# Tuning a nanobody against a plasmid stabilization system protein

A tryptophan on a strand near the N terminus was the landmark of this site on the target, a plasmid stabilization system protein. Around it, helices presented a mix of hydrophobic, polar and charged side chains.

Target sequence: MKVVWTFEAKKSFNGILGYLMEVWTQKEALAFIDLVEDTIEKIKDNPEMFKVSQYNGASREAHITKHTTMFYRILDELIEVEYFWGNFQNPDKIEKLLS

Starting nanobody (VHH): EVQLVESGGGLVQPGGSLRLSCAASGFTFNSGDFIHWVRRAPGKGEELVARIFLGDGSTYYADSVKGRFTISADISKNTAYLQMNSLRVEDTAVYYCARATTIYDSDGSPSLIWHWGQGTLVTVSS

Modelled complex:
């Protein structure tokens, strides 16, 4: 399956990378990238492996770590990565971006 | 052939100011870029001084420089800056400009790519 990233997915992903590089080192940022890549590969093999989000009826929640979640949807044999959320972010922002 | 070239370093007295520049060539700064200023003081490891994310303009500053240093970028000039005010002897270091950018391959897999300049020396001394 083909995977595409929305603008908001790239922006929020880079926000998490920026946070990890500030607080920790680039090693932690690279580890997070590896987890995201591994999760995307699993989703390509089994697109419905993660539950549908309570925020809308179409997005699915892939938990990358206990503190970060990747939102994606399945569109005509296409995986669209929509947004990345961490526990340190405002939950109101998620509802607006997913609506 | 990505290059980052720092300039603006030199000798300055405590309390003085300097403005460092980081000119990019071989690519154009874009909204996916993080630009960092990192310094290495004699006998010390690397310290992240400041960062700007060009996607939204958000910034980070080390506690040691907050209120004194300002990072900025002018995309039209393909150049990032570090304005350093109220300089102290402990700010003496080689200052490096570093770019981090995410790239996405045809399969949607992300990678983080780093590019570093050669550094510019800042000496703060009476």

All structures and outcomes here came from computational prediction, with no assay behind them. Numbering runs sequentially along each chain rather than by an antibody scheme. Each mutant was built on and compared with the template, meaning the best design so far.

## The return side of CDR3

P110V replaced a CDR3 proline that rested against target W5, F13 and I33. The mutant was predicted to bind far more tightly and became the template. Valine kept those contacts and added a backbone hydrogen bond to target E37. Binder Y104, S106 and D107 gained hydrogen bonds to target N14, V3 and K44 respectively, while binder G108 and S109 lost contacts. Proline has no backbone NH and restricts the chain, so removing it probably let the loop settle differently.

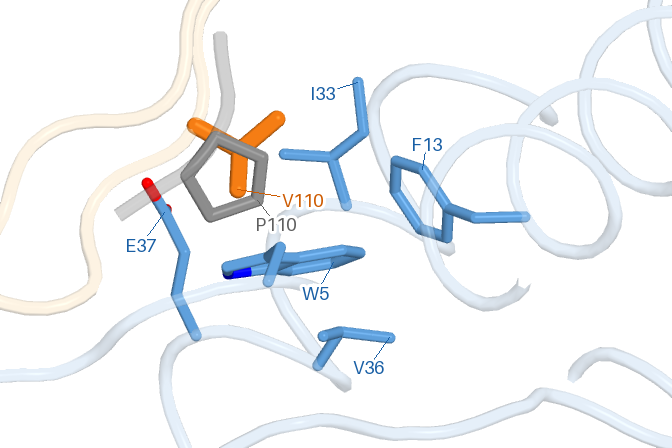
P110V beside target W5, F13, I33 and E37, with the old side chain gray, the new one orange and target residues blue. Only one of the repeated predictions is pictured each time, with dashes for its possible hydrogen bonds; some don't hold up in repeat predictions, and the text doesn't count them.

W114L changed a CDR3 tryptophan that leaned on target Q26 and hydrogen-bonded to it. With leucine installed, the binder was modelled as far inferior. No reliable pose emerged, but leucine's side chain cannot hydrogen-bond, which may have left the target's amide without a partner.

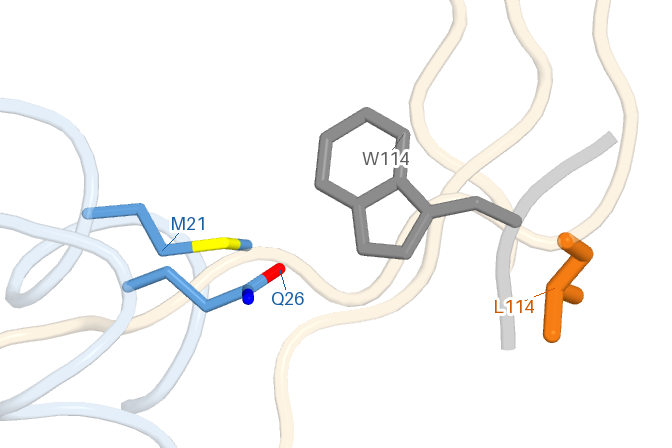
W114L overlaid on the template's pose, near target M21 and Q26.

## The CDR2 salt bridge

R51W swapped out the CDR2 arginine that formed a salt bridge with target E22. Predicted binding was weaker than the template's. Tryptophan lay against target G18 instead, and a neutral ring there apparently could not make up for the lost charge pair.

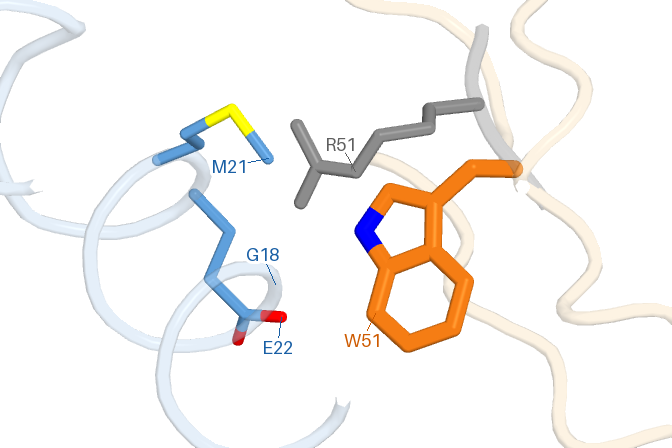
R51W with target G18, M21 and E22.

## Around target K10 and N14

Y104Q altered a CDR3 tyrosine that nestled against target W5, K10 and F13 and hydrogen-bonded to N14. This mutant was computed to bind more loosely. Glutamine still reached target W5 and K10 but lost F13 and N14. Despite new contacts elsewhere, this aromatic patch seemed to prefer a ring.

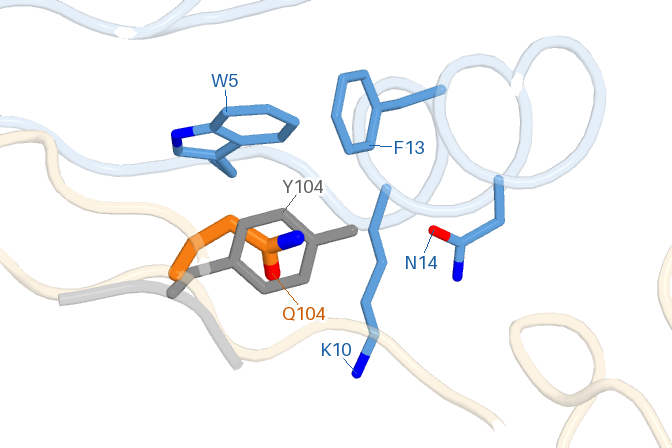
Y104Q among target W5, K10, F13 and N14.

G32N added a side chain in CDR1, where glycine only grazed target N14. The swap gave a superior binder in the prediction and was carried forward. Asparagine merely brushed target K10 and N14, so the contacts did not explain the gain, although later templates showed it hydrogen-bonding to N14.

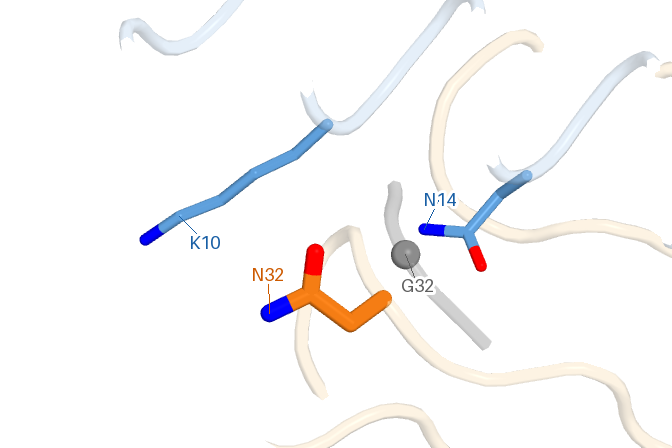
G32N next to target K10 and N14.

## The CDR3 tip and the edges of the site

S31E+D107V+G108T spanned CDR1 and the CDR3 tip. Binder S31 had skimmed target F7, D107 had a backbone hydrogen bond to target K44, and G108 lightly touched target V3, E37 and I40. Predicted binding fell far below the template's. Binder V107 kept its bond and E31 and T108 made only glancing contacts, but Y104 lost target N14 and V110 lost target I33. Two adjacent branched residues may have strained the loop, though no swap was tested alone.

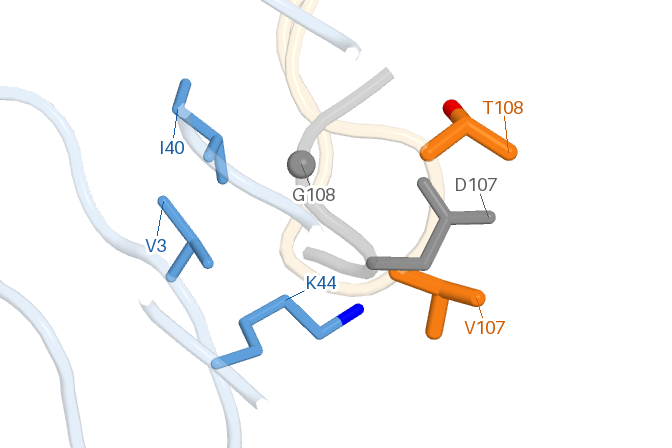
D107V and G108T with target V3, I40 and K44.

W114E returned to the tryptophan that lay against target Q26 and hydrogen-bonded to it. The mutant was expected to bind about as tightly as the template, which stayed unchanged. Glutamate preserved the hydrogen bond without the packing. Set beside the leucine result, this suggested that a polar partner for target Q26 mattered more than bulk.

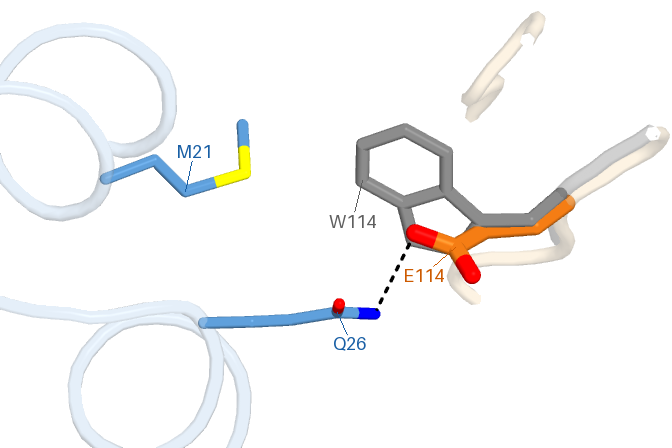
W114E near target M21 and Q26.

## The aromatic patch and its surroundings

Y104F removed the hydroxyl from the tyrosine that contacted target W5, K10, F13 and N14. With phenylalanine in place, predicted binding improved, and this became the template. The ring kept target W5, K10 and F13 but gave up the N14 hydrogen bond. Binder D105 gained a backbone hydrogen bond to target W5, while binder V110 slipped off target I33. Taken with the glutamine mutant, this pointed to the ring as the useful part.

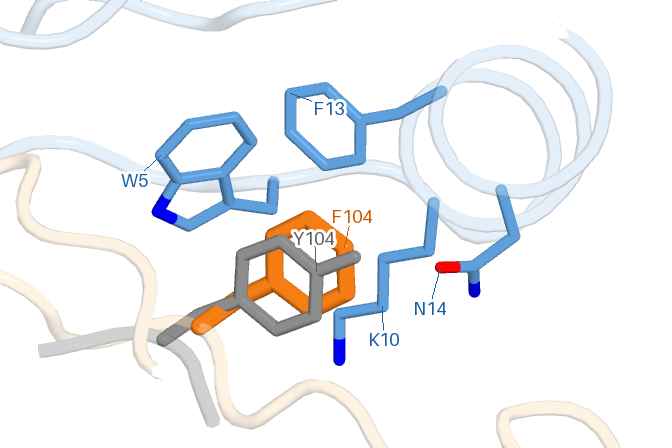
Y104F among target W5, K10, F13 and N14.

F53N+S109Q+W114E changed a CDR2 phenylalanine lying on target N14, a CDR3 serine skimming target W5 and E37, and the tryptophan against target Q26. The mutant was predicted to bind more tightly, and all three swaps were kept. Binder N53 only brushed target N14 and G15, Q109 settled against target E37, and E114 hydrogen-bonded to target Q26. Glutamine's longer reach may have helped, but the credit could not be divided, and W114E alone had been neutral on an earlier template.

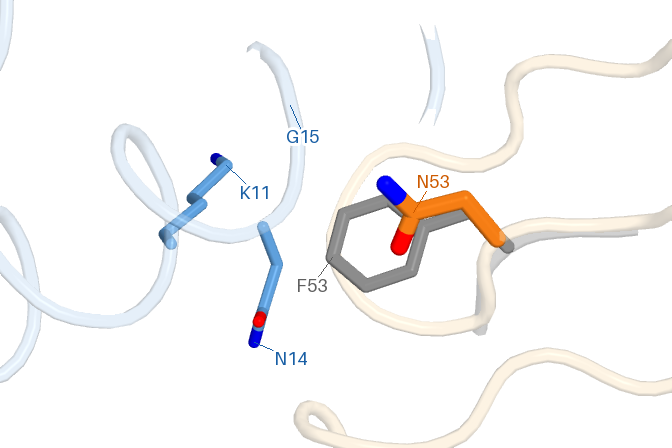
F53N with target K11, N14 and G15.

## The helix face from N14 to E22

T102Y put a large ring in place of a CDR3 threonine that touched and hydrogen-bonded to target N14. Computed binding was far looser. The binder could not be placed with confidence, and one plausible reading was that tyrosine had no room against the helix.

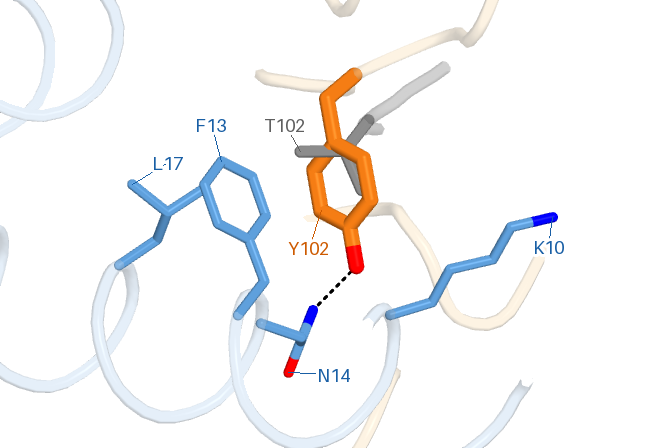
T102Y with target K10, F13, N14 and L17.

R51K+T102V+Q109N made three conservative swaps. The arginine had contacted target M21 and paired with E22, the threonine had bonded to target N14, and the glutamine had rested on target E37. Together they gave a far inferior predicted binder. Lysine kept the salt bridge, valine met target N14 and L17 without a hydrogen bond, and asparagine hardly reached target E37. CDR3 gained some contacts, but binder D105, S106 and D107 lost their backbone hydrogen bonds to target W5, V3 and K44. That rearrangement may have been the cost, whichever swap caused it.

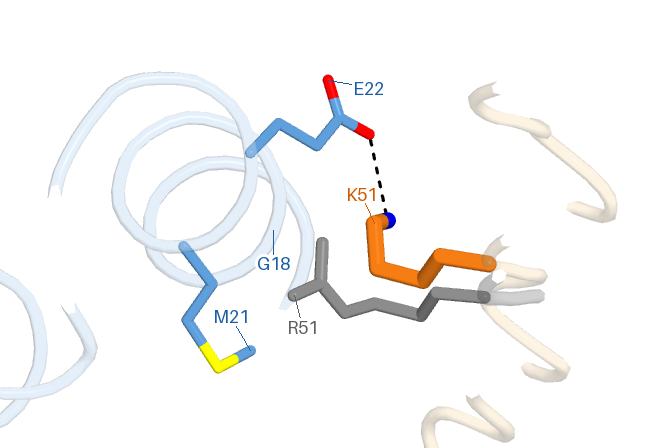
R51K with target G18, M21 and E22.

## CDR1 and the CDR3 turn

F34Y+D105L+G108Y changed a CDR1 phenylalanine covering target N14, L17, G18 and M21, an aspartate with a backbone hydrogen bond to target W5, and the glycine grazing target V3, W5, E37 and I40. This mutant was modelled as binding far less tightly than the template. It yielded no dependable pose, so contacts could not show which swap was responsible.

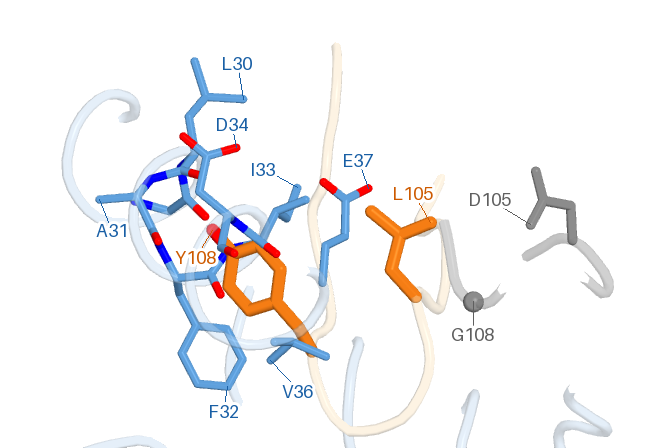
G108Y and D105L overlaid on the template's pose, with target residues A29 through E37.

G108E changed only that glycine, with its light contacts to target V3, W5, E37 and I40. Predicted binding was far looser, again without a trustworthy pose. Repulsion from target E37 was possible, but the mutants carrying neutral threonine or tyrosine here had also fared badly. A turn needing glycine's small size or flexibility would fit all three.

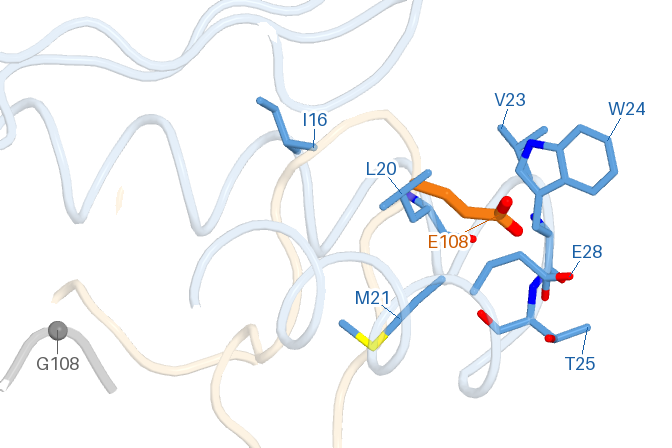
G108E overlaid on the template's pose, with target I16, L20, M21, W24 and E28.

V110P restored proline where valine touched target W5 and F13 and made a backbone hydrogen bond to E37. With proline back, the binder was predicted to be inferior. Proline contacted target W5, F13, I33 and E37, and binder G108 and Q109 picked up contacts too. However, binder D105, S106 and D107 lost their backbone hydrogen bonds, which suggested that the loop's alignment along the target strand outweighed extra local packing.

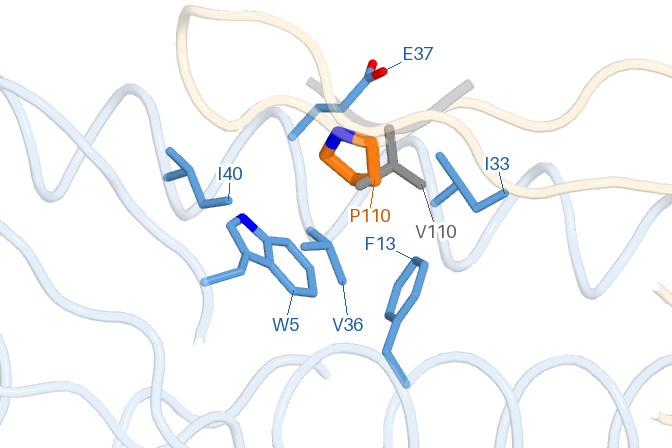
V110P with target W5, F13, I33, E37 and I40.

F34D put a short acid in place of the CDR1 ring spanning target N14, L17, G18 and M21. Expected affinity was far below the template's. Aspartate scarcely reached target N14 and G18, and binder N32 lost its hydrogen bond to target N14. A glycine in a helix leaves a shallow hollow, which the ring probably filled much better than a carboxylate could.

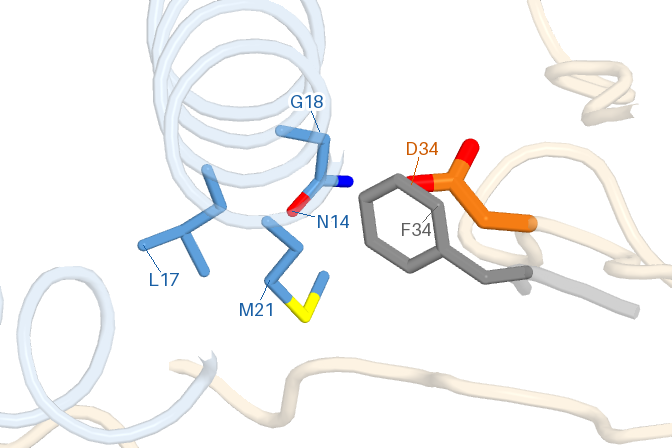
F34D facing target N14, L17, G18 and M21.

D107W replaced the CDR3 aspartate that, in this template, formed a salt bridge with target K2 and a backbone hydrogen bond to K44. The mutant was computed to bind far more loosely. Its pose was too uncertain to read, but trading an acid for a bulky ring near two lysines likely sacrificed useful charge attraction.

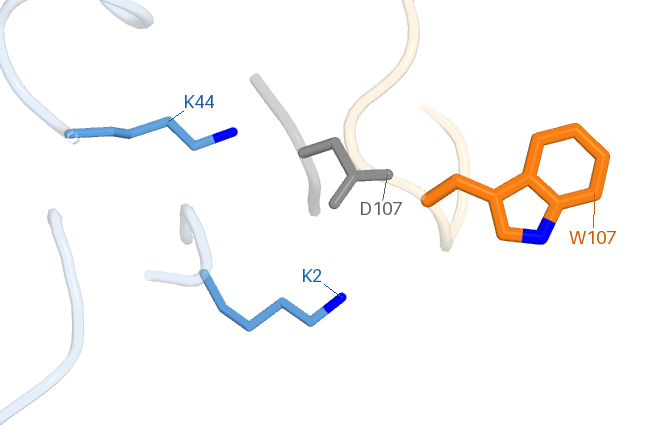
D107W overlaid on the template's pose, near target K2 and K44.

## The whole interface

The best design carried G32N+F53N+Y104F+S109Q+P110V+W114E. It was predicted to bind far more tightly than the start, with a confidently modelled interface.

Final sequence: EVQLVESGGGLVQPGGSLRLSCAASGFTFNSNDFIHWVRRAPGKGEELVARINLGDGSTYYADSVKGRFTISADISKNTAYLQMNSLRVEDTAVYYCARATTIFDSDGQVSLIEHWGQGTLVTVSS

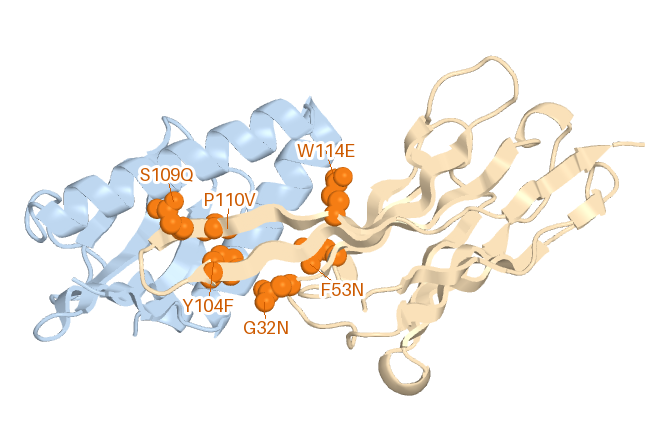
The final complex, with the target pale blue, the binder pale orange and side chains that differ from the start as orange spheres.

The predictions favored a CDR3 that covered target W5 and F13 with phenylalanine at binder position 104 and valine at 110, while positions 105 to 107 made backbone hydrogen bonds to target W5, V3 and K44. The tip did best with aspartate at 107, facing target K2, and glycine at 108. Along the helices, the preferred binder had an aromatic ring at 34 over target G18, arginine at 51 for target E22, small polar residues at 32 and 102 for target N14, and a hydrogen-bonding side chain at 114 for target Q26.

The binder swaps to avoid, according to the same predictions, were proline at 110, large rings at 51, 102 or 107, acids at 34 or 108, glutamine at 104 and leucine at 114.